The target was a DUF1934 domain-containing protein from Bacillota.

Target sequence: MKKEVLITIRGSQRNEWGEEDTIELTTLGYLYKKPDCYYLVYHESEVSGMEGTTTTIKIEPSRVTLNRMGKNEQKSVFEQGVFHECMYITPFGMMSLAVHPSEVFIDLTEMGGTIKLLYELNLERQKVSDNFLSIEVKEA

Starting nanobody, numbered sequentially along the chain: EVQLVESGGGLVQPGRSLTLSCAASGFIFDIHVMGWYRQAPGKQRELVAAIFKDGINYADSVKGRFTISRDNAKNSIYLQMNSLRPEDTALYYCAAFNPPTSVEYWGQGTQVTVSS

Structure prediction before any mutation:
């Protein structure tokens, strides 16, 4: 099943002193239902700073896989309490990026719903920030 | 509005020193990887130095001569360039990278010319 959906993405990033930056993006994309999971597919824009990148999100019952392809490349796996590290290319070279989620909330059906991720982000094994990602899906 | 503003470039004789500065605004400074690139005429843009917290990386061609530093209170990075050579002649760009969103910010560049 493939369905056009309206996707609202809200992200925030908080440093060690409590300074917080927030991004909100609303875009059209596609929701795919597979036997064991869902996929969300959408194109990034300059609002997120990743124009030229397609983001695919695989949603399993307790795991979310975020895969970015194009101008920006990243693969991150979010499972509550699980440290996941990948190598990815930055302007400053290939670096180790890691996510360590404290919460993975999934409430999604073929009619839409919500995904929320609370996680620590690390680069080169040093903490960058505490991050929140909220993805809301509505039928278009 | 995000801005990266380089300064400190100029014409200098070989063997002399320059300090480049980059002032940043419009984003949370301390969570970004910051660095310097350079591009000589007819060449590809190349990394010179990068800094994130305590981690520093230098291109082999500048190790021992250049020093990158960071002042979070002033939202600035610096490049101390000692023992300059004609091969260091290039347009020097300040750059910032935000890992969670893969956002890249670039300055307009400051010219460094090393010649007799």
């Amino acid at each position: 099943m493939k369905k056009e959906v309206l996707i609202t993405i809200r992200g925030s990033q908080r440093n060690e002193w409590g300074e917080e930056d927030t991004i909100e993006l609303t875009t059209l994309g596609y929701l795919y239902k597979k036997p064991d999971c869902y996929y969300l597919v959408y194109h990034e824009s300059e609002v997120s700073g990743m124009e030229g990148t397609t983001t695919t999100i695989k949603i399993e019952p307790s795991r979310v896989t975020l895969n970015r392809m194009g101008k920006n490349e990243q693969k991150s796996v979010f499972e509550q309490g699980v440290f996941h590290e990948c190598m990815y290319i930055t302007p400053f070279g290939m670096m180790s990026l890691a996510v360590h989620p404290s919460e993975v909330f999934i409430d999604l059906t073929e009619m839409g719903g919500t995904i929320k991720l609370l996680y620590e982000l690390n680069l080169e094994r040093q903490k960058v920030s505490d991050n929140f990602l909220s993805i809301e899906v509505k039928e278009a | 509005e995000v801005q990266l503003v380089e300064s400190g470039g100029g014409l200098v004789q070989p063997g002399r020193s320059l300090t480049l500065s980059c002032a940043a605004s419009g984003f949370i400074f301390d969570i970004h990887v910051m660095g310097w690139y350079r591009q000589a005429p007819g060449k590809q843009r190349e990394l010179v130095a990068a800094i994130f917290k305590d981690g520093i990386n230098y291109a082999d061609s500048v190790k021992g001569r250049f020093t990158i530093s960071r002042d979070n209170a002033k939202n600035s990075i610096y490049l101390q360039m000692n023992s300059l050579r004609p091969e260091d002649t290039a347009l020097y760009y300040c750059a910032a990278f935000n890992p969670p969103t893969s956002v890249e910010y670039w300055g307009q560049g400051t010219q460094v010319t090393v010649s007799s």

Every structure and outcome I describe was computed, and none was confirmed by experiment.

## Design 1: T101S

The first replacement was T101S, in the binder's CDR3 loop, where threonine only grazed target S48 and M50. The predicted outcome for target engagement was essentially no change. Serine also brushed target G49 and Y88, but all its contacts were faint, so the lost methyl probably mattered little. The starting nanobody remained the working design.

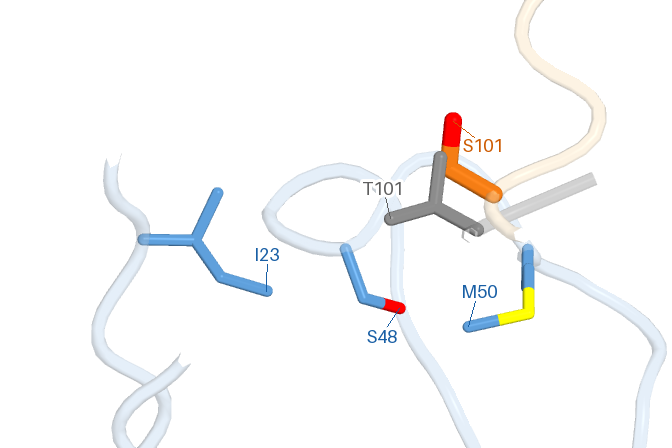
T101S near target I23, S48 and M50, with the old side chain gray, the new one orange and target residues blue. The close-ups each come from a single predicted structure, whose polar contacts are dashed; only those that persist from model to model count as bonds in the text.

## Design 2: S102G

Next door, S102G removed a side chain that rested against target N72. When binding was modelled, this replacement helped. Glycine hydrogen-bonded to N72 through its backbone, perhaps because the loop could now bend more easily. S102G entered the working design.

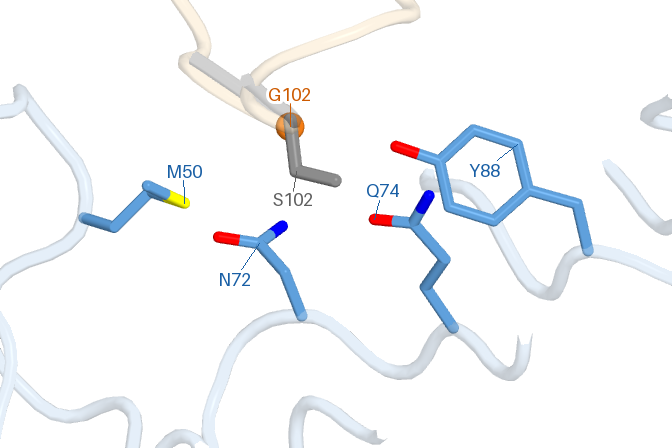
S102G with target M50, N72, Q74 and Y88.

## Design 3: G55S

In CDR2, G55S added a side chain where glycine had skimmed target Q126. Incorporating it boosted predicted affinity. Serine met target E124 and hydrogen-bonded to Q126. Those gains apparently outweighed losses elsewhere: binder A50 with target F92, binder F97 with target P91, and the recent bond from G102. G55S was carried forward too.

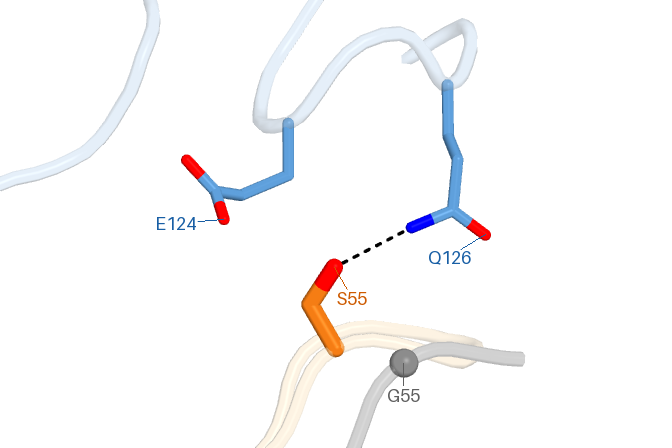
G55S beside target E124 and Q126.

## Design 4: S55H

S55H then exchanged that serine, with its contacts to target E124 and Q126, for histidine. The prediction was that binding stayed about the same. Histidine kept the E124 contact, while both it and binder D54 went without hydrogen bonds to Q126. This suggested that reaching E124 mattered more than those bonds. Serine stayed.

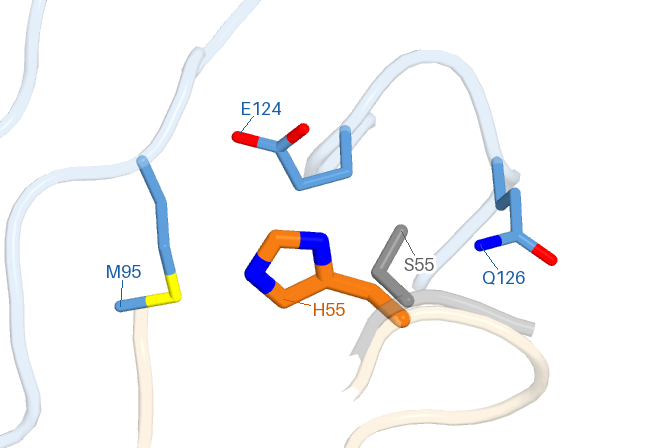
S55H with target M95, E124 and Q126.

## Design 5: P99M

Back in CDR3, P99M replaced a proline that lay against target L123 and made a backbone hydrogen bond to target Y88. As far as predicted binding went, this was severely detrimental. Methionine touched both residues, but the hydrogen bond disappeared, as did binder D30's contact with target W17. Proline's ring may have been holding the loop in shape, and the working design kept it.

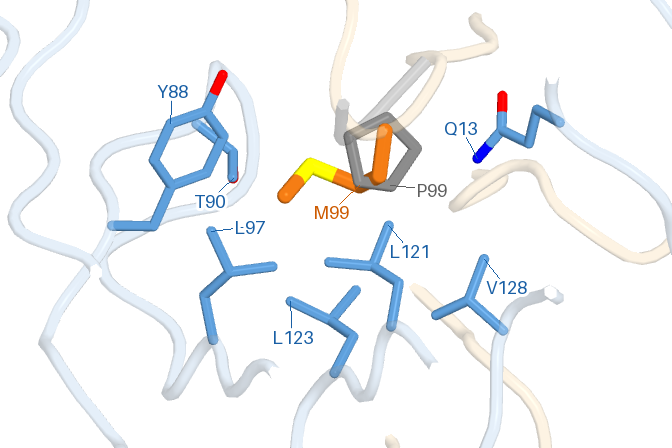
P99M among target Y88, L97, L121, L123 and V128.

## Design 6: G102N

G102N put asparagine in CDR3, where glycine by now had only glancing contacts with target G49, M50 and Y88. The computed outcome for engagement was a tie. Asparagine reached target N72 and hydrogen-bonded to Y88, while binder P100 lost a backbone bond to target R68. Asparagine, like glycine, tolerates unusual backbone angles, which might explain why either served here. Glycine was retained.

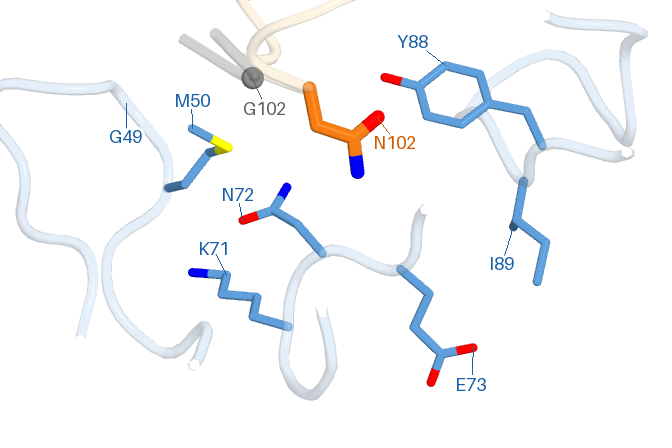
G102N with target G49, M50, N72 and Y88.

## Design 7: V33W

In CDR1, V33W enlarged a valine nestled against target F92 and M95. Binding was evaluated computationally, and the replacement hurt it badly. Tryptophan touched target G93 and M95 but lost F92, and binder I31 parted from target N15. I suspect the indole was too bulky and shifted the binder. The working design kept valine.

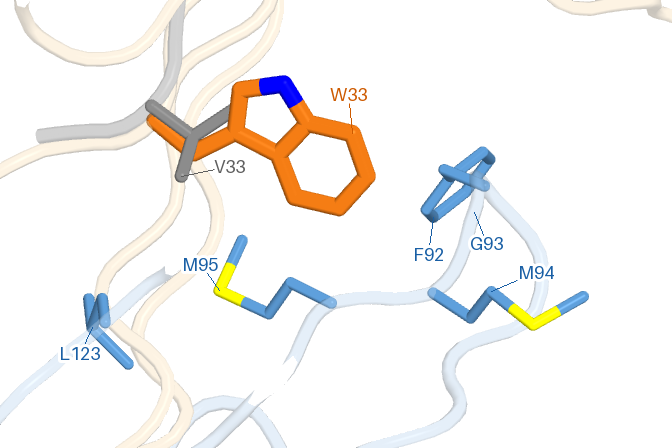
V33W beside target F92, G93 and M95.

## Design 8: V103S

V103S made a CDR3 position polar where valine had lightly brushed target S48 and G49. Incorporating it did not appreciably alter expected affinity. Serine hydrogen-bonded to the backbone of G49, and contacts with target P91 and F92 returned elsewhere. The contacts did not explain why this brought no benefit, and V103S was set aside.

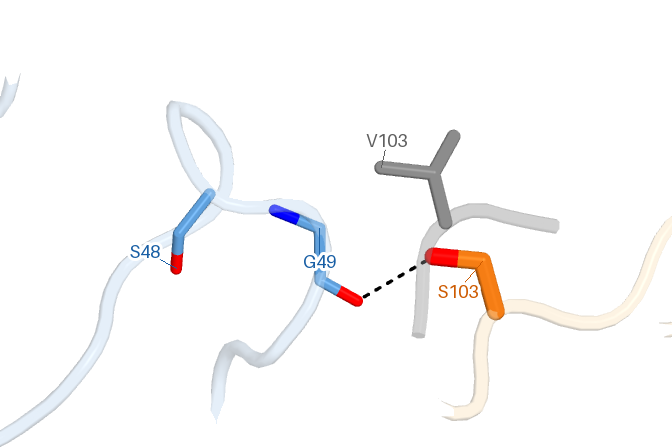
V103S next to target S48 and G49.

## Design 9: P100S

P100S replaced the other CDR3 proline, which touched target Q13 and L121 and bonded through its backbone to target R68. The prediction was stronger binding. Serine kept Q13, gave up the other contacts and hydrogen-bonded to target N131, while binder P99 gained target V128. The new hydroxyl, a more relaxed loop, or both could have been responsible. P100S joined S102G and G55S in the working design.

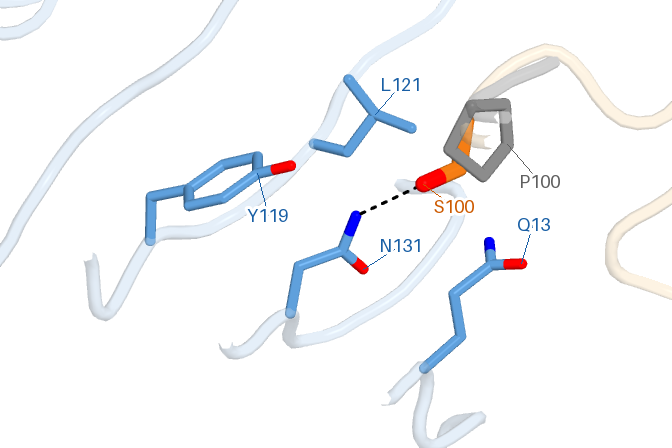
P100S among target Q13, Y119, L121 and N131.

## Design 10: F52N

In CDR2, F52N put an amide where an aromatic ring had leaned on target L123 and V128. For modelled binding, this was detrimental. Asparagine still touched L123 and hydrogen-bonded to its backbone, but lost V128, and binder K53 lost its bond to the target's K127 backbone. A polar bond was probably poor compensation for uncovering a hydrophobic patch. Phenylalanine stayed.

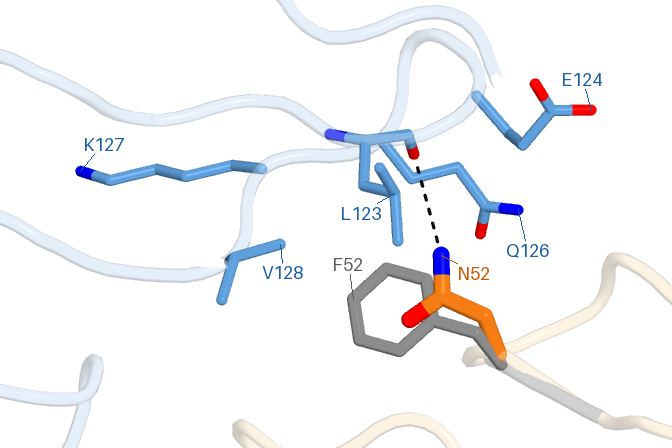
F52N with target L123, K127 and V128.

## Design 11: P99L

P99L revisited the CDR3 proline that now touched target L123 and V128 and still bonded to target Y88. The outcome for predicted engagement was a loss. Leucine preserved all of that and added nonpolar contact with target Y88 and L97, so contacts alone did not explain it. Loop shape again seemed the likelier cause, and proline remained.

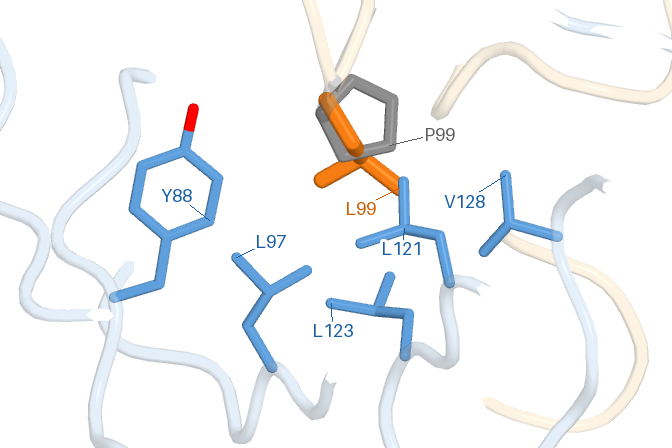
P99L among target Y88, L97, L123 and V128.

## Design 12: D54L

D54L swapped charge for a hydrophobic group in CDR2, where aspartate's backbone hydrogen-bonded to target Q126. When binding was computed, the replacement neither helped nor hurt. Leucine made the same backbone bond, which presumably asked little of the side chain. The working design kept aspartate.

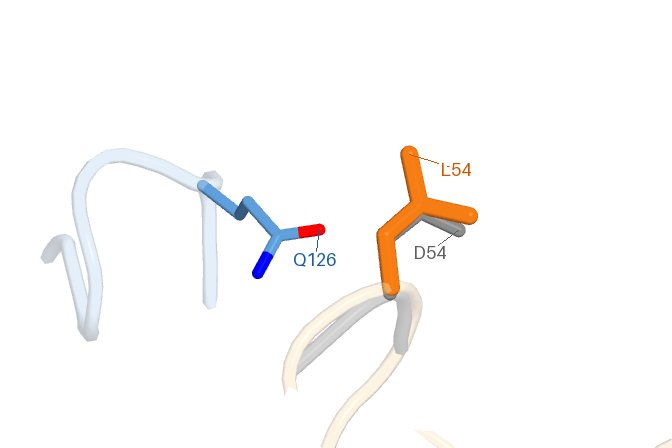
D54L beside target Q126.

## Design 13: I28V

I28V shortened a CDR1 isoleucine lying along target N15, E19, E20 and D21. Incorporating it left predicted affinity about level. Valine reached the same residues and added a backbone hydrogen bond to D21, so either branched side chain seemed adequate. Isoleucine was retained.

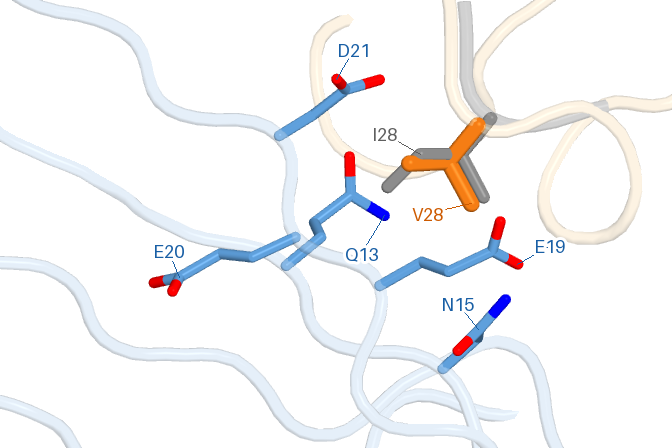
I28V along target N15, E19, E20 and D21.

## Design 14: G35D

At the end of CDR1, G35D introduced aspartate where glycine only just reached target F92. Binding was predicted to weaken. Aspartate itself hardly met F92, but binder Y37 lost both its F92 contact and its bond to the target's P91 backbone, and binder V33 lost target M95. Extra bulk and charge likely disturbed this hydrophobic pocket, and G35D was dropped.

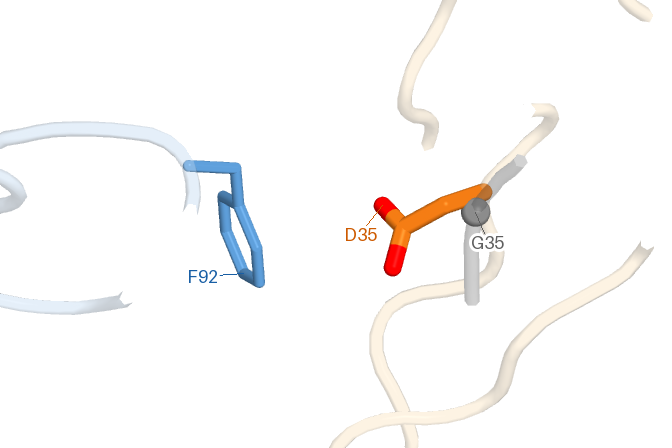
G35D near target F92.

## Design 15: P99M

P99M came up again, now with S100 beside it, replacing the proline that engaged target Y88, L123 and V128. As far as computed binding went, it was detrimental. This time methionine kept the backbone bond to Y88 and touched target Y88, L97 and L123, though not V128. A broken hydrogen bond therefore could not explain every loss at this position, which again pointed to proline's rigidity. Proline stayed.

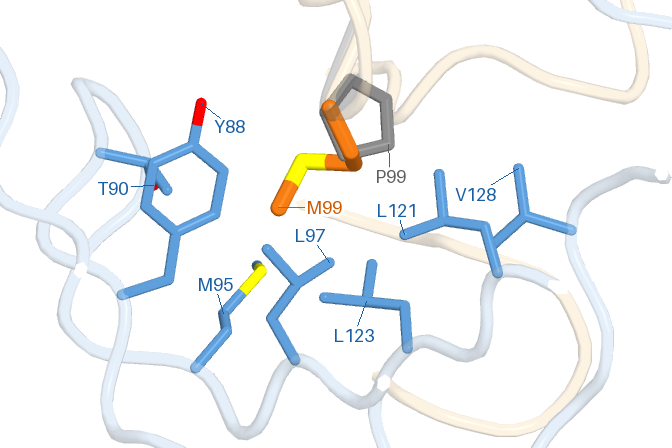
P99M with target Y88, L97, L123 and V128.

## What the predictions favored

The best of the series was design 9, carrying G55S+P100S+S102G. Its predicted binding was far better than the starting nanobody's, and its interface was modelled with confidence.

Final sequence: EVQLVESGGGLVQPGRSLTLSCAASGFIFDIHVMGWYRQAPGKQRELVAAIFKDSINYADSVKGRFTISRDNAKNSIYLQMNSLRPEDTALYYCAAFNPSTGVEYWGQGTQVTVSS

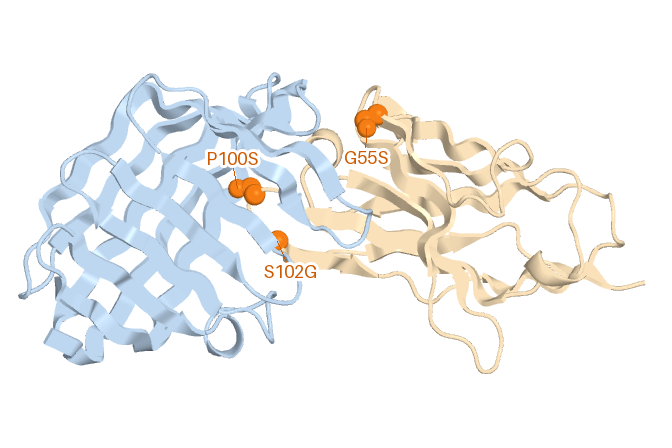
The whole final complex, with the target pale blue, the binder pale orange and the side chains that differ from the start as orange spheres.

So what did this target want? The predictions favored a snug, uncharged pocket around target F92, lined by binder V33, Y37, L47, A50, A95 and F97, with glycine at position 35. Over target L123 and V128, they favored hydrophobic F52 and rigid P99 on the binder, the proline also bonding to target Y88.

Around that core, they preferred serine at binder position 100, within reach of target N131; serine or histidine at 55, against target E124; and glycine or asparagine at 102. Binder positions 28, 54, 101 and 103 each tolerated the one alternative tried.

The things to avoid, on these predictions, were a bulky ring at binder position 33, an acid at 35, a small polar residue at 52 and a flexible hydrophobic chain in place of P99, even when it made more contacts.